Researcher: The target is a STAS domain-containing protein from Pseudomonadota, possibly just one domain of it. Its site is a mostly helical surface that mixes hydrophobic and polar side chains.

Target sequence: MSGNEKTDGNAVQFAVEGEMTIFRAAELKAAMLPEIARAQEIEVDLSHVTEIDSAGVQLMVAAKLEAILRGKELRFTGHSKPVLDMLDLCDLGGFFGDQIIISSHAS

Starting minibinder, 75 residues: MSSAERIIEIAREQGIDFREDFPEASGLEDPEDIVRAVIRRVFPGISAESILSVFEEDLEGLVELIKKYLEVQRR

Computed backbone of the complex, before any changes:
């Protein structure tokens, strides 16, 4: 139980390494959904994502919806360049936080 | 053959009638208007165009998320 946090499941960090693609989407979903169910705050670290396709973005959408429906907080952090490029292509900055496409909150 | 018609058909195969299950869609007849109303309800803050683009090769996955929304909403 002490693998990914020091206390009970109030907050958890989940890291995605490598591909976030159709070939891994089911695996990642199966790993991520239980964390969303048990934790109050979930941070998904994307800093080591080397490749992403539309299935990876679908997974991000599904995870965020699941957290919202359960009254949990889920955020994505550390967006690698492949992730940033894909989210920009899909026009999803508004749903996944301001730091991706419109990160400088204008002055 | 529009994606909207296919989404509605997939939903019906899973026991979901968008016009009956979503008040926002009940008075609409055009498949694109129906699906857009549903997407706006399920995914506030994301444009329907972005959602349809992201799921264009996995419409069953999109319907699965809509189904999950309804399950939470009803119970």
């Amino acid at each position: 139980m002490s693998g990914n946090e020091k206390t009970d499941g109030n907050a958890v960090q989940f890291a995605v390494e490598g591909e976030m693609t159709i070939f891994r989407a089911a695996e990642l979903k199966a790993a991520m959904l239980p964390e969303i169910a048990r934790a109050q705050e979930i941070e998904v670290d994307l800093s080591h994502v080397t490749e992403i396709d539309s299935a990876g973005v679908q997974l991000m959408v599904a995870a965020k919806l699941e957290a919202i429906l359960r009254g949990k907080e889920l955020r994505f952090t550390g967006h690698s360049k492949p992730v940033l490029d894909m989210l920009d292509l899909c026009d999803l900055g508004g749903f996944f936080g301001d730091q991706i496409i419109i990160s400088s909150h204008a002055s | 053959m529009s994606s909207a018609e296919r989404i509605i058909e997939i939903a019906r195969e899973q026991g979901i009638d968008f016009r009956e299950d979503f008040p926002e869609a009940s008075g609409l007849e055009d498949p694109e208007d129906i699906v857009r109303a549903v997407i706006r309800r399920v995914f506030p803050g994301i444009s329907a165009e972005s959602i349809l683009s992201v799921f264009e090769e996995d419409l069953e996955g999109l319907v699965e998320l809509i189904k999950k929304y309804l399950e939470v909403q009803r119970r």

How do they meet?

Modeller: The structures here are predicted, and every verdict on binding is computed from them rather than measured. Binder Val42, Phe43, Val54, Phe55 and Leu65 cover the target helix running through Val57, Gln58, Val61, Ala62 and Leu65. Binder Ile46 and Ser50 meet a patch formed by target Cys90, Leu92 and Phe95. Each mutant is built on, and compared with, the best design so far: the incumbent.

Researcher: Binder Ile46, in a loop, rests on target Leu92 and Phe95. Binder Lys68, in helix 4, makes a salt bridge with target Glu66 and touches Leu69. Suppose I46K/K68E were present. Would this be a poorer binder?

Modeller: Yes, it is predicted to be far poorer, with no reliable placement on the target. Charging a hydrophobic contact and reversing a salt bridge could each hurt, and this pair doesn't separate them.

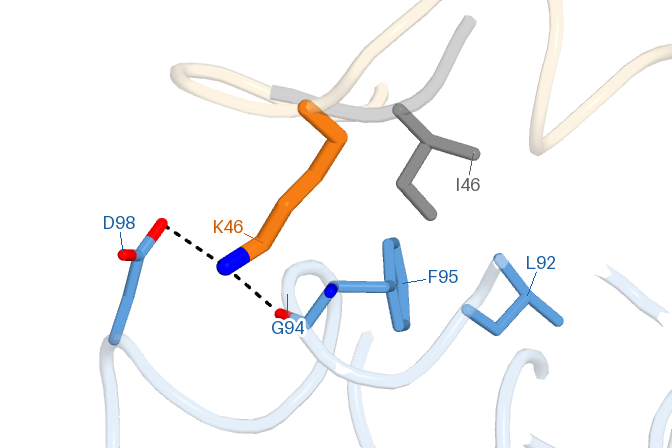
I46K beside target Leu92, Gly94, Phe95 and Asp98, with the old side chain gray, the new one orange and target residues blue. The close-ups each come from a single predicted structure, whose polar contacts are dashed; a bond that most other predictions lack is treated as absent in the text.

Researcher: Binder Asp58, in a loop, only grazes target Gln58. How does D58N look for binding?

Modeller: Promising: predicted binding improves greatly, and this becomes the incumbent. Asn58 hydrogen-bonds to target Gln58, and binder Ile51 gains contact with target Val61. An amide can both donate and accept hydrogen bonds, which may suit glutamine better.

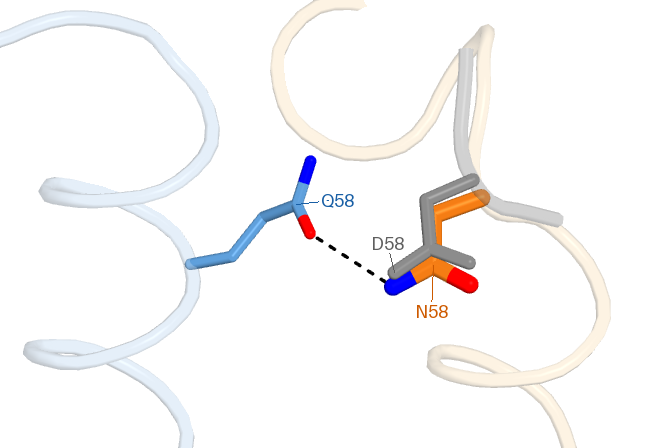
D58N beside target Gln58.

Researcher: Binder Lys68 still pairs with target Glu66. Can K68R be regarded as beneficial for engaging the target?

Modeller: Yes, it is predicted to help, and it is carried forward. Arg68 keeps the salt bridge, although it lies near the target's positive Arg70. Its broader charged group may reach the glutamate more easily.

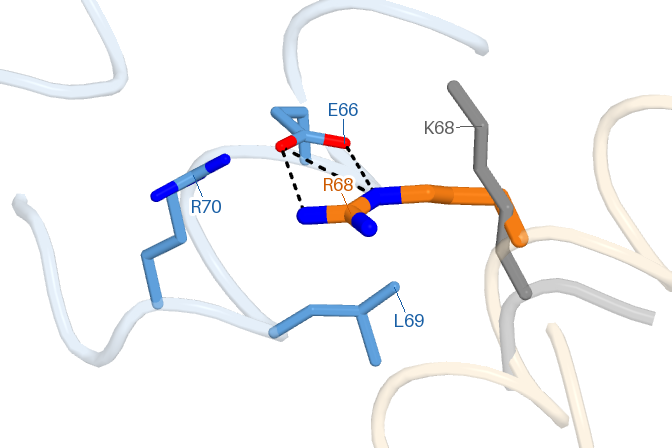
K68R with target Glu66, Leu69 and Arg70.

Researcher: The binder's loop residue Ser47 has no lasting target contact. Suppose S47P were present. Would binding suffer?

Modeller: No, it is expected to be about as good as before, so the incumbent stays. Proline finds no partner either, and the loop seems to tolerate its rigidity.

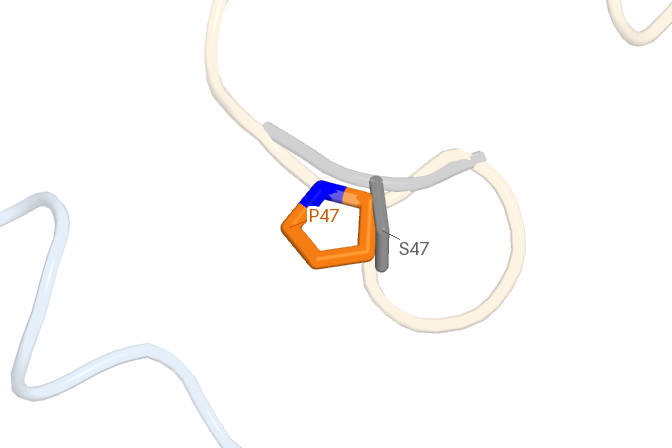
S47P, with no target residue near enough to draw.

Researcher: Binder Val42, in helix 2, touches target Leu65, and Phe43 in the following loop touches target Val61 and Leu65. How does V42W/F43W look?

Modeller: Poor; modelled binding deteriorates sharply. Both tryptophans keep those contacts, and Trp43 also reaches target Ile68 and Phe95. The contacts don't explain the loss, though two bulky neighbours may fit awkwardly.

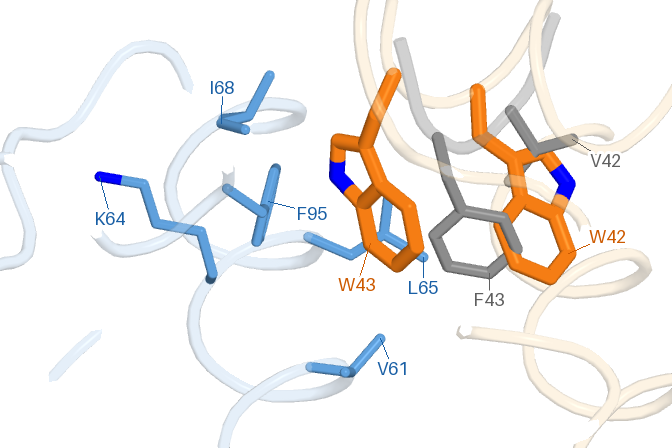
V42W/F43W with target Val61, Lys64, Leu65, Ile68 and Phe95.

Researcher: Phe55, in binder helix 3, lies against target Gln58 and Val61. Can F55S be considered beneficial?

Modeller: No, it is predicted to be highly detrimental. Serine hydrogen-bonds to target Gln58, but the binder shifts and its Val54 loses a backbone hydrogen bond to that glutamine. A small polar group probably cannot replace the ring's packing.

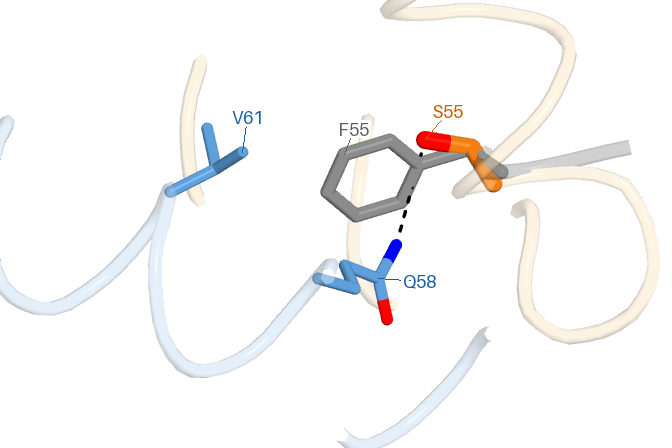
F55S beside target Gln58 and Val61.

Researcher: Suppose F55Q replaced that same ring over target Gln58 and Val61. Would the binder be poorer?

Modeller: Yes, far poorer in the prediction, with no dependable bound arrangement. Glutamine is longer than serine yet also fails, suggesting that this position needs hydrophobic surface.

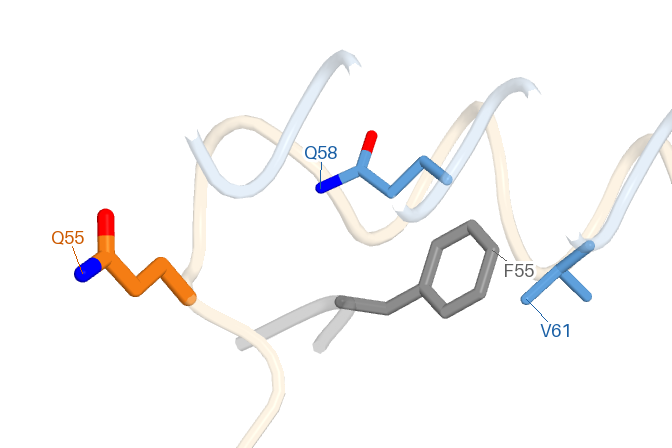
F55Q overlaid on the earlier design's pose, with target Gln58 and Val61.

Researcher: Glu64, in binder helix 4, makes no consistent target contact. How does E64Y look for binding?

Modeller: Poor; predicted binding declines. Tyrosine makes no consistent contact either, so the contacts leave this unexplained.

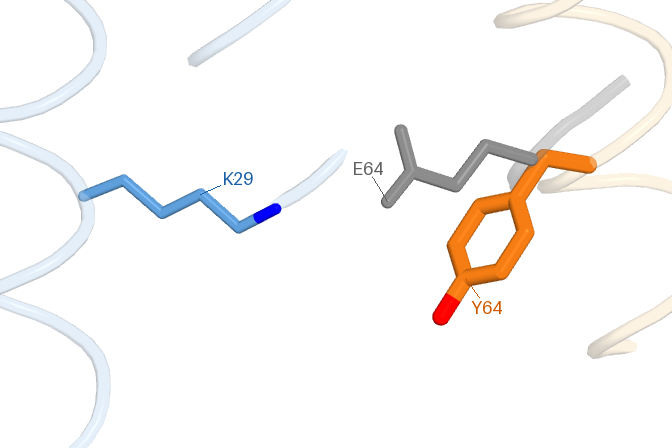
E64Y near target Lys29.

Researcher: Binder Gly45, in a loop, brushes target Phe95, while binder Leu65, in helix 4, sits on target Ala62 and Leu65. Can G45A/L65F be regarded as beneficial?

Modeller: No, the computed effect is strongly detrimental, and the docking becomes uncertain. Alanine might strain the loop, or phenylalanine might crowd the target helix; this mutant alone can't say which.

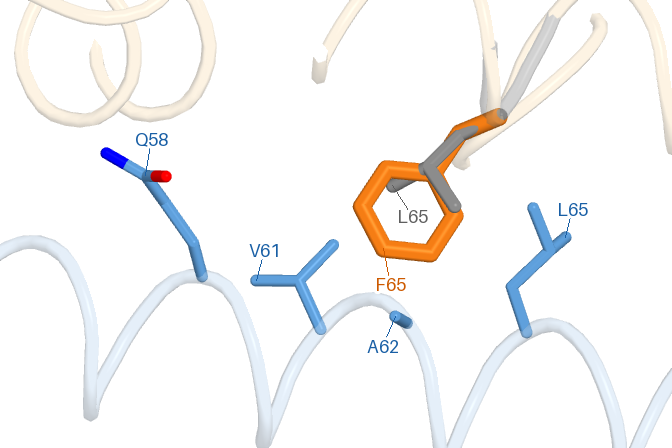
L65F overlaid on the earlier design's pose, with target Gln58, Val61, Ala62 and Leu65.

Researcher: Binder Phe55 covers target Gln58 and Val61, and binder Leu65 covers target Ala62 and Leu65. Suppose F55A/L65E were present. Would binding weaken?

Modeller: Yes, it is predicted to weaken greatly, and no convincing complex emerges. Removing a ring and putting charge against nonpolar side chains may both contribute.

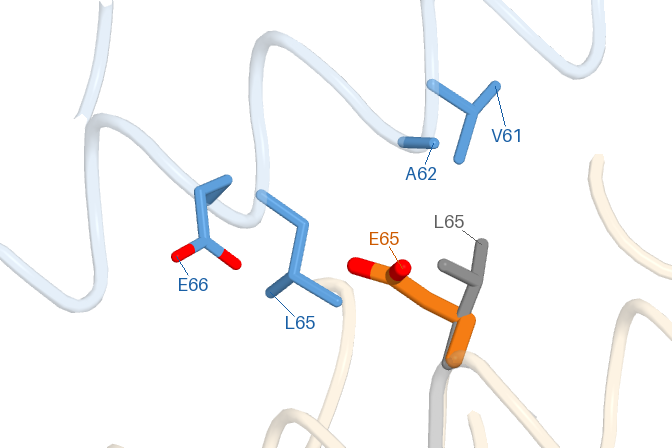
L65E overlaid on the earlier design's pose, with target Val61, Ala62, Leu65 and Glu66.

Researcher: Ser50, in binder helix 3, hydrogen-bonds to the backbone of target Cys90 and touches Leu92. How does S50D look?

Modeller: Poor; expected binding falls steeply, leaving the binder without a clear placement. Aspartate cannot donate a hydrogen bond as serine can, and its charge may be unwelcome near target Asp91.

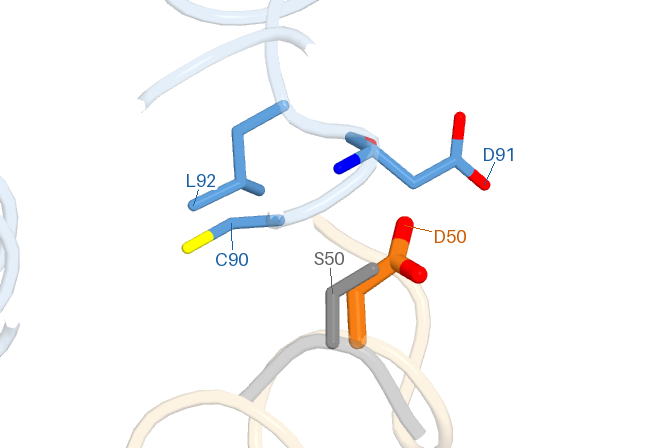
S50D with target Cys90, Asp91 and Leu92.

Researcher: Binder Phe43 contacts target Val61 and Leu65, and binder Arg68 pairs with target Glu66, near Arg70. Can F43Y/R68E be counted as beneficial?

Modeller: No, it is predicted to be very detrimental. Tyr43 keeps the ring's contacts, while Glu68 puts a negative charge beside target Glu66. Repulsion is a plausible cause, but the added hydroxyl could also cost something.

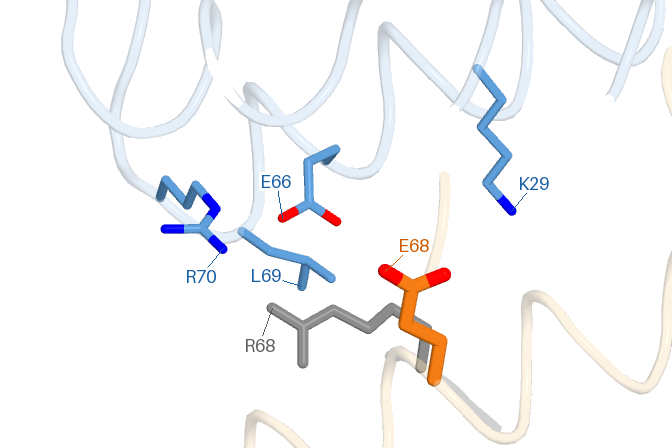
R68E with target Lys29, Glu66, Leu69 and Arg70.

Researcher: Neither Ser53 in binder helix 3 nor Glu57 in the next loop holds a steady target contact. Suppose S53K/E57G were present. Would this be a poorer binder?

Modeller: No, a better one by prediction, and it becomes the incumbent. Lys53 hydrogen-bonds to the backbone of target Leu89, while Gly57 has no regular partner. Lysine's reach may explain the gain, though glycine could help by freeing the loop or removing a charge.

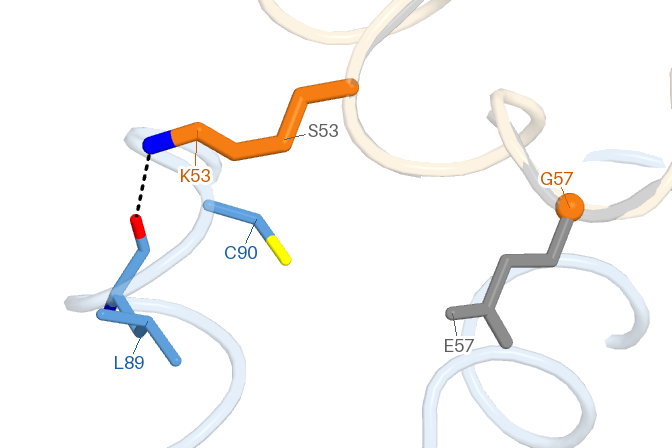
S53K/E57G with target Leu89 and Cys90.

Researcher: Binder Leu65 still rests on target Ala62 and Leu65. How does L65F look by itself?

Modeller: Poor; modelled binding deteriorates greatly, with no trustworthy pose. This change is therefore damaging even without G45A, probably because the ring is too bulky for the space leucine fills.

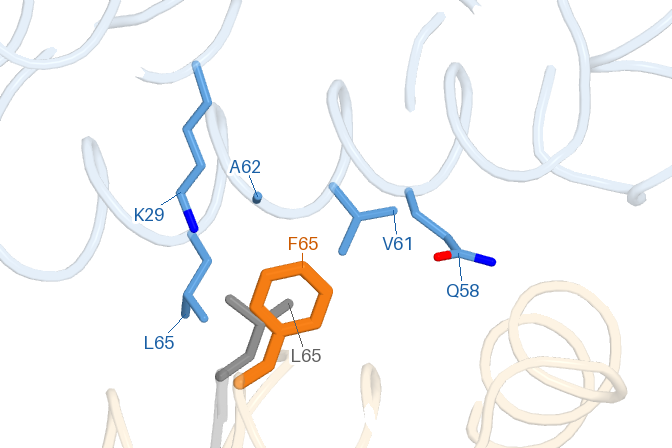
L65F with target Lys29, Gln58, Val61, Ala62 and Leu65.

Researcher: Binder Asn58 hydrogen-bonds to target Gln58. Can the reversion N58D be regarded as beneficial?

Modeller: No, it is detrimental to predicted binding, so asparagine stays. Aspartate loses the hydrogen bond and scarcely meets the glutamine, which supports the idea that the amide matters.

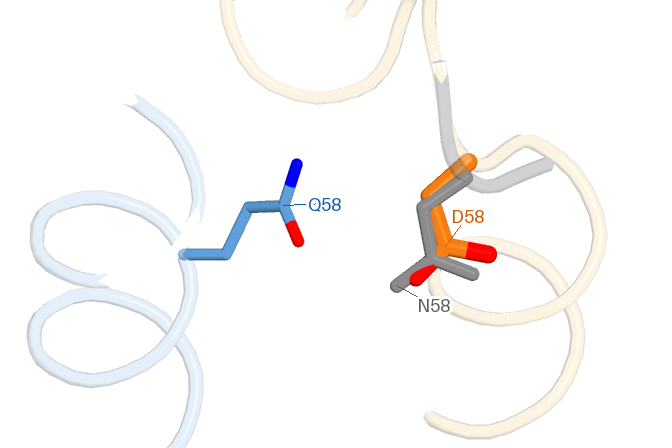
N58D beside target Gln58.

Researcher: The binder's loop residue Pro44 skims target Phe95, and its Leu65 contacts target Ala62 and Leu65. Suppose P44D/L65I were present. Would binding be poorer?

Modeller: Yes, much poorer as computed. Asp44 has no stable contact, and Ile65 keeps target Ala62 but loses target Leu65. Isoleucine's different branching may fit badly, although losing proline could also unsettle the loop.

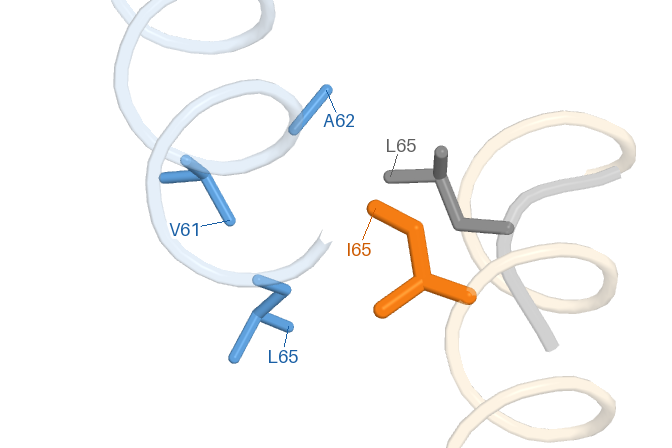
L65I with target Val61, Ala62 and Leu65.

Researcher: In the incumbent, helix 4's Tyr69 makes only glancing contact with target Leu69. How does Y69F look?

Modeller: Unremarkable, with predicted binding about unchanged, so tyrosine stays. Phenylalanine settles against target Leu69, but neither that contact nor the hydroxyl seems to count for much.

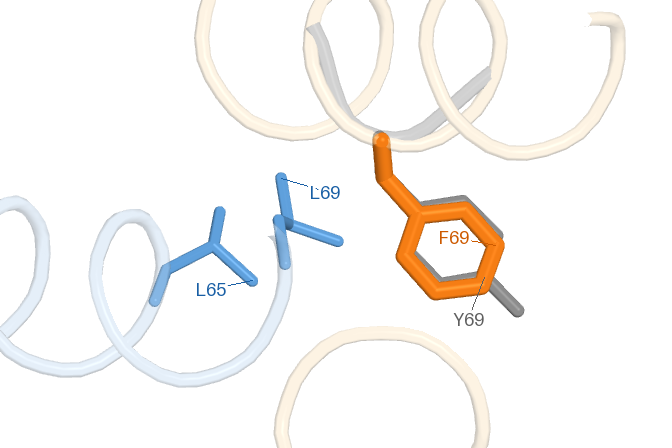
Y69F beside target Leu65 and Leu69.

Researcher: Binder Glu64 now lightly touches target Lys29. Can E64D be considered beneficial?

Modeller: No, it is predicted to be inconsequential and isn't kept. The shorter aspartate loses that marginal contact, which presumably contributes little.

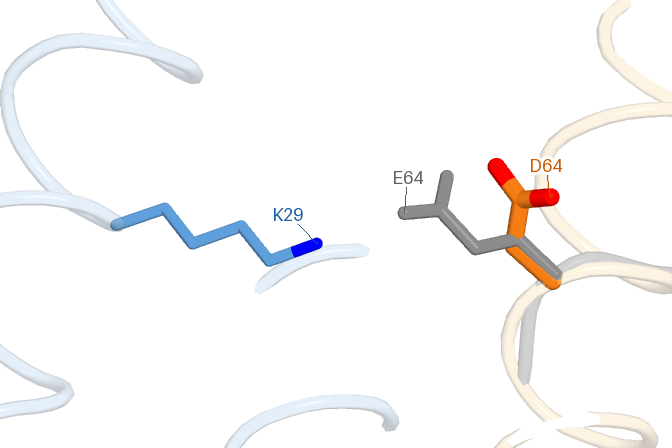
E64D near target Lys29.

Researcher: Binder Phe43 spans target Val61 and Leu65. Suppose F43I were present. Would the binder be poorer?

Modeller: Yes, it is modelled as poorer. Isoleucine keeps target Val61 but loses target Leu65, so the ring's reach probably matters as well as its hydrophobicity.

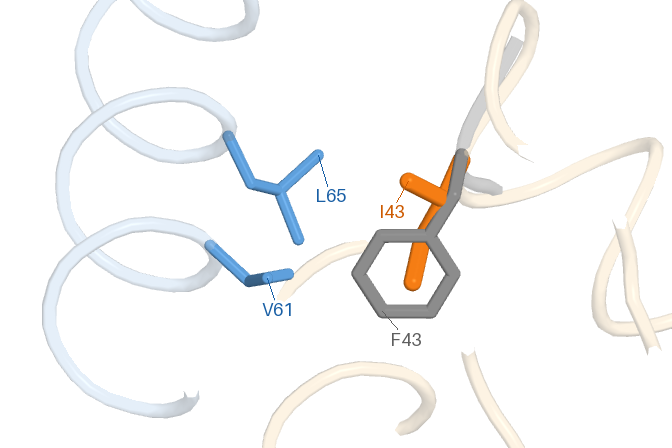
F43I beside target Val61 and Leu65.

Researcher: Which design is best overall?

Modeller: The one carrying S53K/E57G/D58N/K68R. It is predicted to bind far better than the start, and its interface is modelled with confidence.

Final sequence: MSSAERIIEIAREQGIDFREDFPEASGLEDPEDIVRAVIRRVFPGISAESILKVFEGNLEGLVELIKRYLEVQRR

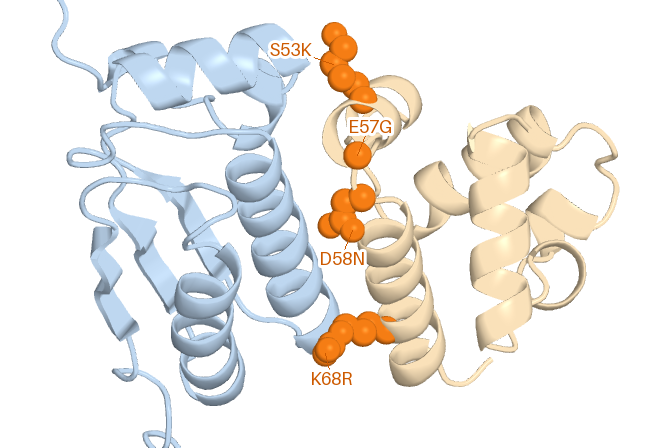
The final complex, with the target pale blue, the binder pale orange and side chains that differ from the start as orange spheres.

Researcher: What does this target want from a binder?

Modeller: The predictions favor closely fitted hydrophobic side chains over target Val61, Ala62 and Leu65: phenylalanine at binder positions 43 and 55, and leucine at 65. Binder Val42, Ile51 and Val54 extend that packing, with Ile46 on target Phe95 and Val72 on target Leu69, although no mutant isolates their contributions.

Around this core, they favor well-matched hydrogen bonds: binder Asn58 to target Gln58, and binder Ser50 to the backbone of target Cys90. Binder Lys53 reaches the backbone of target Leu89, but its benefit is seen only together with Gly57. Arginine is preferred to lysine at binder position 68, near target Glu66, though that salt bridge is not among the final model's contacts.

On the binder, the predictions argue against polar replacements for Phe55, isoleucine at 43, phenylalanine at 65, aspartate at 50 or 58, and tyrosine at 64. Paired changes also cast doubt on glutamate at 68, charge at 46 or 65, and tryptophans at both 42 and 43. Touching more of the target does not by itself improve predicted binding; the side chain's shape and chemistry have to suit the spot.